Antibody variants against a bacterial secondary thiamine-phosphate synthase

Target sequence: MAHVEKLTIHTSGKKTYEITDKVQNIVARSGINTGVATVFIQHTSASLIIYENADPTARVDLENFFDKLVPENLPYFTHTYEGADDMPSHIRMVLTRTSETIPIVDGRLCLGTWQGIFVFEHRRCEHSRSIVVCVM

Starting antibody Fv: VH: QVQLVQSGAEVKKPGSSVKVSCKASGYTFSLKYMHWVRQAPGQGLEWMGEIFAYYDELDYNQRFKGRVTITADESTSTAYMELSSLRSEDTAVYYCARDNTGKVRALDIWGQGTLVTVSS VL: DIVMTQTPLSLSVTPGQPASISCRSSQSLLYDKGRSRLHWYLQKPGQSPQLLIYEASNRFSGVPDRFSGSGSGTDFTLKISRVEAEDVGVYYCMQNIQKPFTFGQGTKLEIK

Modelled complex:
């Protein structure tokens, strides 16, 4: 029926971390050839994106863009007790996704040639991020 | 002008290690892949590994398993390749080479090469 | 590992005559419709390699138009329409579709 596995992704700062192969390995272990993989991140300060994975400068530009889009210490922030990067991390998570749903065909994630699945870390420090992958 | 300038020739004994440097100028060092390629005397080219310095993303030719370490120092725009447990067959010219990063990733700029001689 | 096989390994050419170098890969180098991850380099005597052709058929900046590349998938050819003295050196094909990246054995071009 459904196959569920959990991934732990170690992050060290506000960057993107590709997890495509880890998810594909879970799909392979599921034995499901036609179906859907749901990827869910169990956090409020990190998110998921489907993004271009061929040229890493595209990720650099995205990361820099979000730093400008959601700066720390904006004058209307009242949620400041948990550090300057905490409220921006929640906003960045809301602007992106907490889950991604990818079709499976012939036992493979049905991603385009240049598509990858990434954890988008929104906090400055090291974290362990929990991701649940459900294949059905 | 884009340039890659490598450290000078070295003579080493078997069992020791060597660290070759490659200083980049004329472009944003951390945002292009840097590669290491070696060439034994009279022989062809052998890819050793790569680094993308901004993310500290590395990949190695498994042929060198555990003996090669590639690093980068962004503050000096310098890549390093360290090869340990040297053997006589490691005698070669070692090149750094930049790729043009993107979908193609051809090696478009090469350093001048560093001769490493391993002899007892 | 993808094995890259060049033929011939040595070539002696009269100036002004054409030259042709073949490169065959043990696996397909296609990564996109009509594009192959195959590149050609020239190493002139005493020099570092230099990029000539990228993605099988595209001349790199500054490369004379007497150099041309062709082929797709597993079989590729580098042609020099009229060999000049400055073309002497060793020509390498390289694949970068799969790590480890690998080079052909080289083809040494000499002038008769």
């Amino acid at each position: 029926m459904a196959h569920v596995e959990k991934l732990t992704i170690h992050t060290s700062g506000k960057k993107t971390y590709e997890i495509t192969d880890k998810v594909q390995n879970i799909v392979a272990r599921s034995g499901i050839n036609t179906g859907v993989a749901t990827v869910f991140i169990q956090h409020t300060s990190a998110s998921l994106i489907i993004y271009e994975n061929a040229d890493p400068t595209a990720r650099v530009d995205l990361e820099n863009f979000f730093d400008k889009l959601v700066p720390e210490n904006l004058p209307y922030f009242t949620h400041t007790y948990e550090g300057a990067d905490d409220m921006p991390s929640h906003i960045r998570m809301v602007l992106t996704r907490t889950s991604e749903t990818i079709p499976i065909v012939d036992g493979r994630l049905c991603l385009g040639t240049w598509q990858g699945i990434f954890v988008f870390e929104h906090r400055r420090c090291e974290h362990s991020r929990s991701i649940v992958v459900c294949v059905m | 002008q884009v340039q890659l300038v490598q450290s000078g020739a070295e003579v080493k004994k078997p069992g020791s290690s060597v660290k070759v440097s490659c200083k980049a100028s004329g472009y944003t060092f951390s945002l292009k892949y840097m590669h290491w390629v070696r060439q034994a005397p009279g022989q062809g080219l052998e890819w050793m590994g790569e680094i993308f310095a901004y993310y500290d993303e590395l990949d190695y030719n498994q042929r060198f398993k555990g003996r090669v370490t590639i690093t980068a120092d962004e503050s000096t725009s310098t890549a390093y390749m360290e090869l340990s447990s040297l053997r006589s067959e490691d005698t070669a010219v070692y090149y750094c080479a930049r790729d043009n990063t993107g979908k193609v990733r051809a090696l478009d700029i090469w350093g001048q090469g560093t001769l490493v001689t391993v002899s007892s | 590992d993808i094995v890259m096989t060049q033929t011939p390994l040595s070539l002696s050419v009269t100036p002004g005559q054409p030259a042709s170098i073949s490169c065959r890969s043990s696996q397909s180098l296609l990564y996109d419709k009509g594009r192959s991850r195959l590149h050609w380099y020239l190493q002139k005597p005493g020099q570092s390699p230099q990029l000539l052709i990228y993605e099988a058929s595209n001349r790199f900046s500054g490369v004379p138009d007497r150099f041309s590349g062709s082929g797709s998938g597993t079989d590729f050819t580098l042609k020099i329409s009229r060999v000049e003295a400055e073309d002497v050196g060793v020509y390498y094909c390289m694949q970068n579709i799969q790590k480890p990246f690998t080079f052909g054995q080289g083809t040494k071009l000499e002038i008769k």

The site on the synthase comprised helical residues P56, T57, R59, V60, E63 and N64, strand residues K15 and T16, and loop residues A54, D55, T113 and W114. The heavy chain (HC) covered the helical face, while the light chain (LC) met W114. Antibody residues carry HC or LC here, unprefixed residues are the target's, and numbering is sequential along each chain. All structures and outcomes were computed, not measured.

The first step was Y to K at HC position 55, in CDR-H2. The tyrosine lay against K15, P56, R59, V60 and E63, hydrogen bonding to E63 and the V60 backbone. Predicted affinity was lower, so the starting design remained the baseline. The variant could not be placed reliably, but lysine lacks the ring and may have been repelled by K15 and R59.

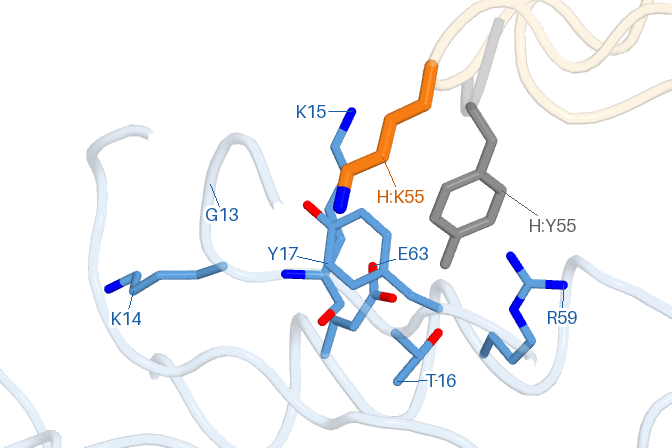
Y to K at HC position 55, laid onto the baseline pose, with the old side chain gray, the new one orange, and target residues including K15, R59 and E63 blue. Here and below, any dashes link polar atoms that lie close in one sampled model; only those that persist from model to model count as bonds in the text.

Next came L to A at HC position 58, a CDR-H2 residue with no persistent target contact. The modelled interface improved, and the mutation was kept. Alanine made no lasting contact either, but HC G102 gained a backbone hydrogen bond to D55, while HC K103 left W114. The benefit was presumably indirect, perhaps through how the loops settled.

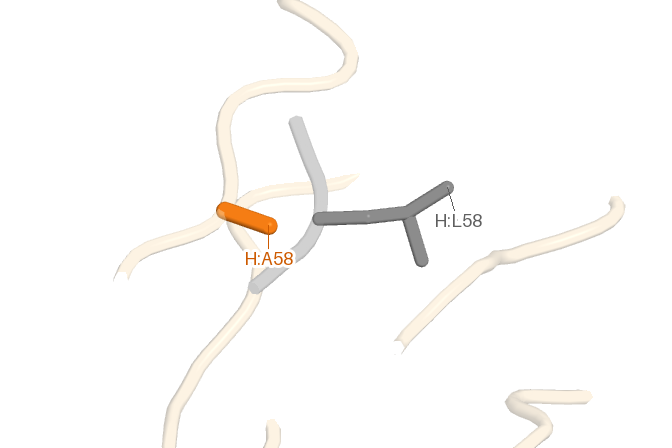
L to A at HC position 58, with no target residue near enough to show.

In CDR-L1, Y to R at LC position 31 replaced a ring resting on W114. Computed binding was about level, and the tyrosine stayed. Arginine only grazed E52, A54 and W114, suggesting that this ring contact was dispensable.

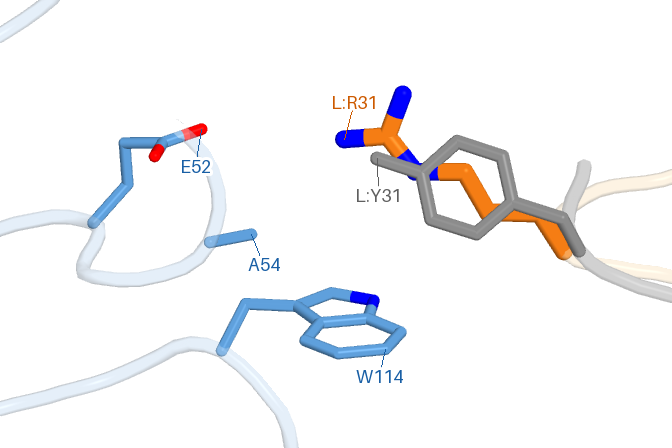
Y to R at LC position 31, beside E52, A54 and W114.

Y to S at HC position 55 exchanged the ring spanning K15 and the helix for a small hydroxyl side chain. The modelled interaction got much weaker, and serine was dropped. No dependable pose emerged; serine was probably too short to reproduce the tyrosine's packing or hydrogen bonds.

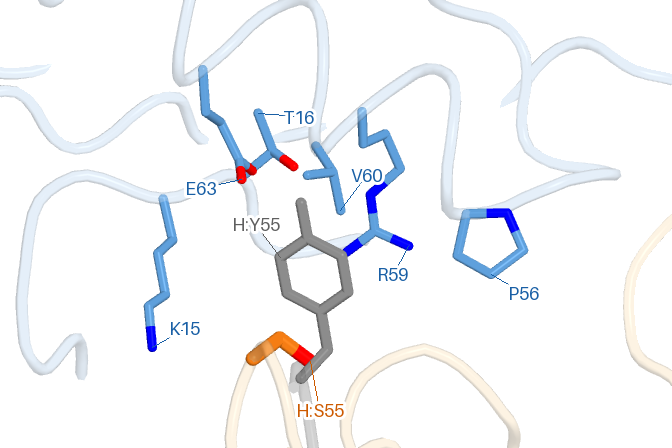
Y to S at HC position 55, with K15, R59, V60 and E63.

Y to R at HC position 55 put a long cation in place of the tyrosine bonded to V60 and E63. Computed binding went down sharply, leaving the baseline as it was. The geometry was uncertain. Arginine can pair with glutamate, but any attraction to E63 apparently could not make up for the ring.

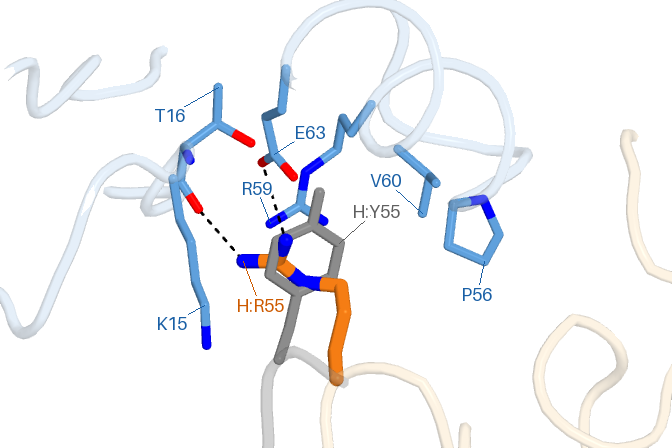
Y to R at HC position 55, near K15, R59, V60 and E63.

The following step was Y to L at HC position 33, where the CDR-H1 tyrosine leaned on P56. The modelled interface improved greatly, and this became the baseline. Leucine still touched P56, HC F52 gained contact with V60, and salt bridges formed from HC E57 to K15 and from HC R105 to D55. HC Y54 lost its packing and backbone hydrogen bond with K15. The smaller side chain may have let the neighbouring loops seat better around the helix.

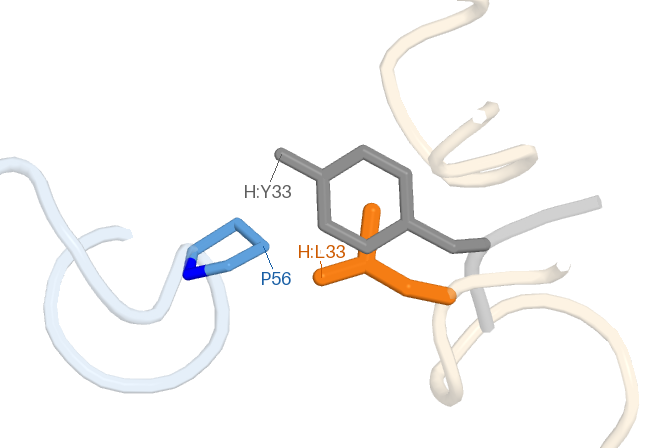
Y to L at HC position 33, against P56.

Y to W at HC position 55 enlarged a ring that now touched K15, R59, V60 and E63. Predicted affinity was lower, and tyrosine was retained. Tryptophan still met K15, R59 and V60, and HC E57 added packing against K15, but the hydrogen bonds to V60 and E63 were gone. Aromatic bulk alone seemed insufficient.

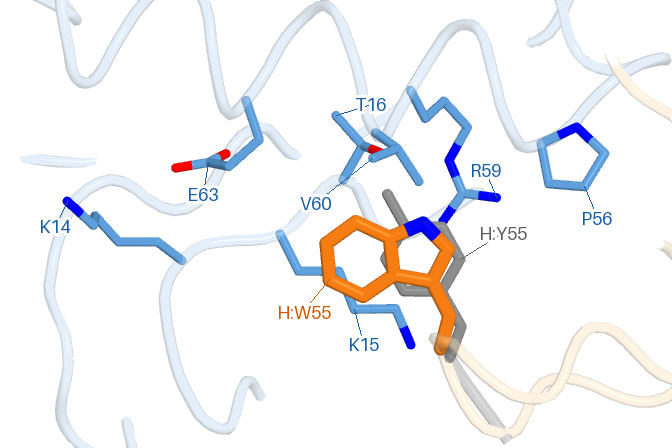
Y to W at HC position 55, among K15, R59, V60 and E63.

One step paired F to Y at HC position 52 with Y to E at HC position 55. In CDR-H2, the phenylalanine covered P56, T57 and V60, beside the tyrosine bonded to V60 and E63. The modelled interaction got far weaker, and neither mutation was kept. Without a trustworthy pose or separate variants, the blame could not be divided, though the earlier losses made HC position 55 a suspect.

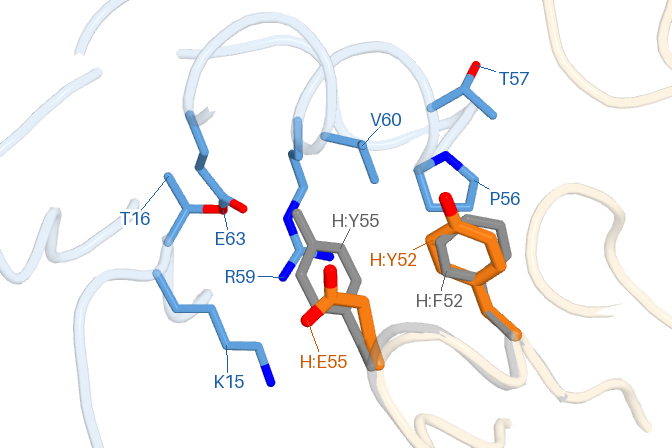
F to Y at HC position 52 and Y to E at HC position 55, laid onto the baseline pose near K15, P56, T57, V60 and E63.

Q to N at LC position 98 shortened a CDR-L3 residue that had no stable hold on the target. Predicted affinity was essentially unchanged, and the baseline stood. Asparagine brushed T113, apparently too lightly to matter.

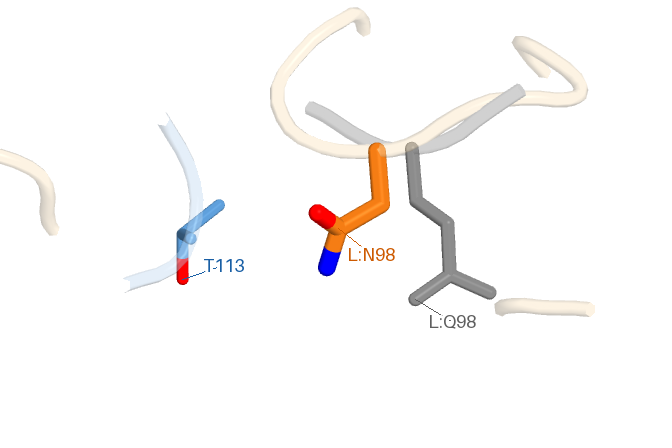
Q to N at LC position 98, next to T113.

That same Q to N at LC position 98 was then combined with R to Q at LC position 37, whose CDR-L1 arginine lay against W114. Computed binding went up, and both were carried forward. LC Q37 kept the W114 contact, LC N98 skimmed T113, and HC R105 traded its salt bridge with D55 for packing. Since LC N98 alone had done little, a neutral side chain beside W114 was the likelier cause, although the mutations may have acted together.

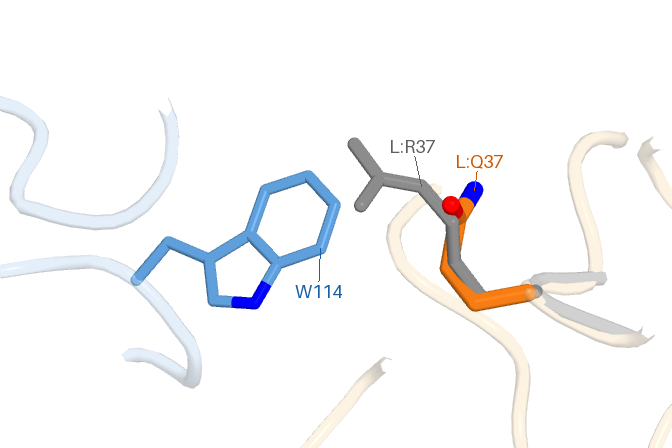
R to Q at LC position 37, alongside W114.

L to V at LC position 30 trimmed a CDR-L1 residue lacking any sustained target contact. The modelled interaction held about steady, and leucine stayed. Valine also remained out of contact, which probably explains the indifference.

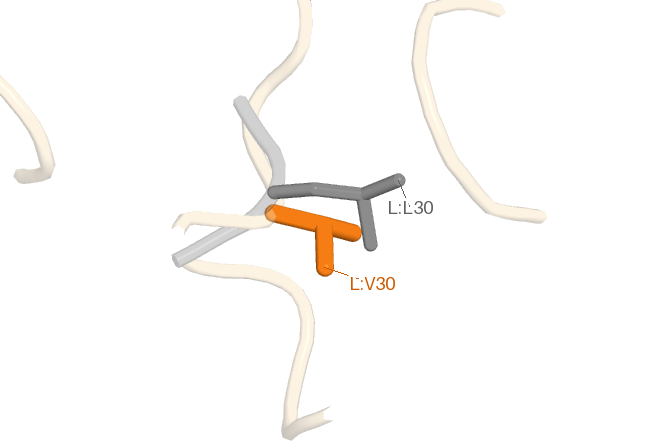
L to V at LC position 30, with no target residue within drawing range.

Another step joined F to L at HC position 52 with R to K at HC position 105. The phenylalanine spanned P56, T57 and V60, while the CDR-H3 arginine touched D55 and hydrogen bonded to the A54 backbone. The modelled interface deteriorated severely, and the pair was discarded. Leucine reached only P56, and lysine kept only the A54 bond. HC L31 lost V60, HC E57 its salt bridge to K15, and LC I97 its backbone hydrogen bond to W114. HC Y54 regained K15 and HC T101 met D55, evidently without compensating. Thinner coverage of the helix was a plausible cause, but neither mutation was tested alone.

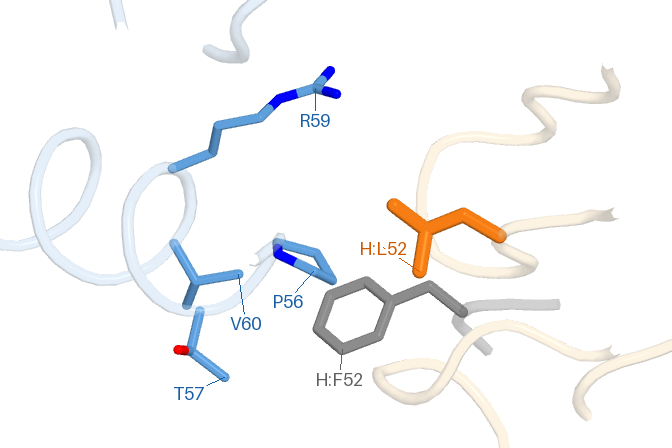
F to L at HC position 52, facing P56, T57, R59 and V60.

R to K at LC position 35 altered a CDR-L1 residue that did not consistently reach the target. Computed binding hardly moved, so arginine remained. Lysine preserved the charge and likewise found no regular partner.

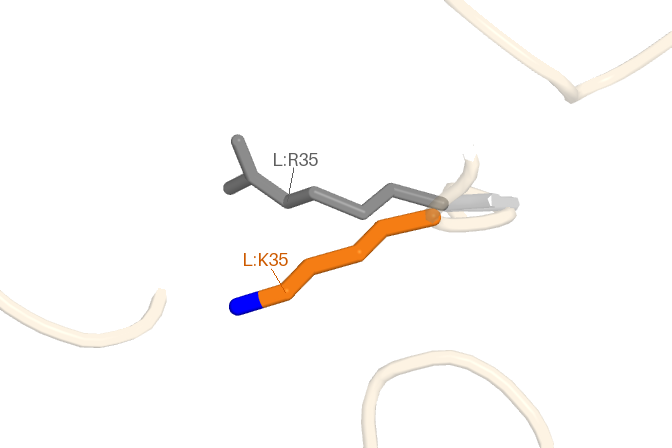
R to K at LC position 35, with no target residue close enough to appear.

N to G at LC position 96 removed a CDR-L3 side chain in only glancing contact with W114. Predicted affinity was much lower, and the mutation was rejected. Glycine made no stable contact, and CDR-H3 changed partners: HC T101 lost P56, HC R105 lost A54 and D55, and HC K103 gained packing and a salt bridge with E52. The asparagine may have supported CDR-H3, or glycine may have loosened its own loop.

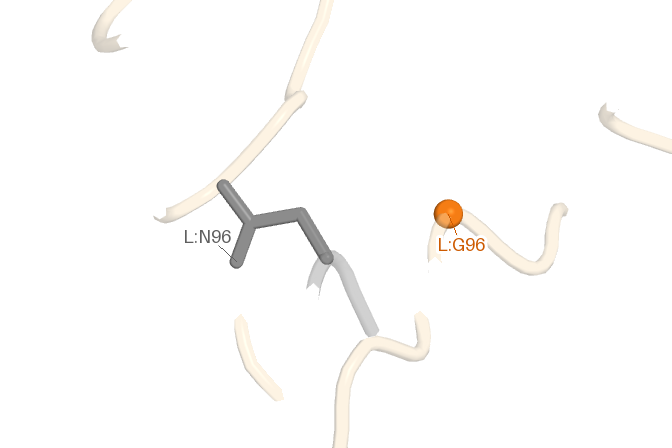
N to G at LC position 96, with no target residue near enough to draw.

Y to N at HC position 55 substituted a small amide for the ring contacting K15, R59, V60 and E63. Computed binding went down steeply, and the baseline was unchanged. Asparagine scarcely reached K15 and R59, and HC E57 lost its salt bridge to K15. As with serine, polarity without reach seemed inadequate.

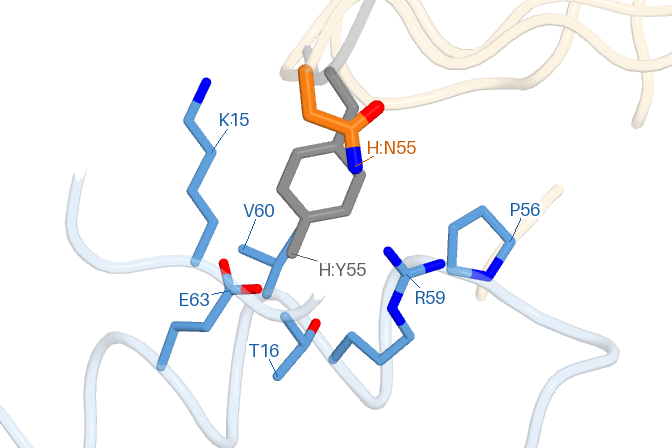
Y to N at HC position 55, with K15, R59, V60 and E63.

I to L at LC position 97 reshaped a CDR-L3 residue that sat against T113 and W114, with a backbone hydrogen bond to the latter. Predicted affinity was about the same, and isoleucine stayed. Leucine reproduced those contacts, so the branching appeared unimportant.

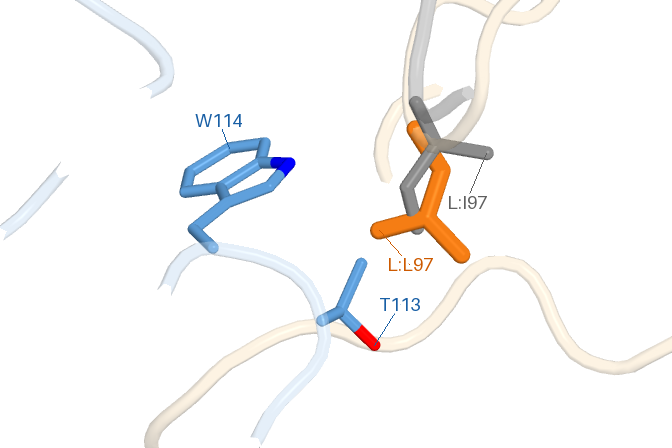
I to L at LC position 97, beside T113 and W114.

The best design carried Y to L at HC position 33, L to A at HC position 58, R to Q at LC position 37 and Q to N at LC position 98. Its predicted affinity was far higher than the start's, and its interface was modelled with confidence.

Its sequence: VH: QVQLVQSGAEVKKPGSSVKVSCKASGYTFSLKLMHWVRQAPGQGLEWMGEIFAYYDEADYNQRFKGRVTITADESTSTAYMELSSLRSEDTAVYYCARDNTGKVRALDIWGQGTLVTVSS VL: DIVMTQTPLSLSVTPGQPASISCRSSQSLLYDKGRSQLHWYLQKPGQSPQLLIYEASNRFSGVPDRFSGSGSGTDFTLKISRVEAEDVGVYYCMQNINKPFTFGQGTKLEIK

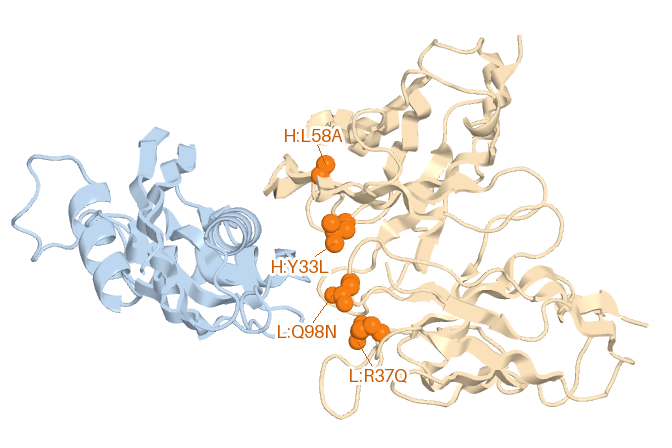
The whole final complex, with the target pale blue, the antibody pale orange and side chains that differ from the start as orange spheres.

Overall, the predictions favored hydrophobic cover over P56 and V60, with polar partners around it. Tyrosine at HC position 55 was the clearest preference, combining ring packing with hydrogen bonds to E63 and the V60 backbone. Leucine was preferred to tyrosine at HC position 33, and HC L31, HC F52, HC Y54 and HC T101 completed the cover. At the edges, acidic HC E57 paired with K15 and R59, while HC G102 and HC R105 held the loop at A54 and D55. Near W114, either isoleucine or leucine served at LC position 97, and glutamine was favored at LC position 37, at least alongside LC N98.

The predictions argued against charged, small or bulkier replacements at HC position 55, and against shrinking HC F52 and HC R105 together. They also favored alanine over leucine at HC position 58 and asparagine over glycine at LC position 96, so residues with little or no target contact could not be assumed free to vary.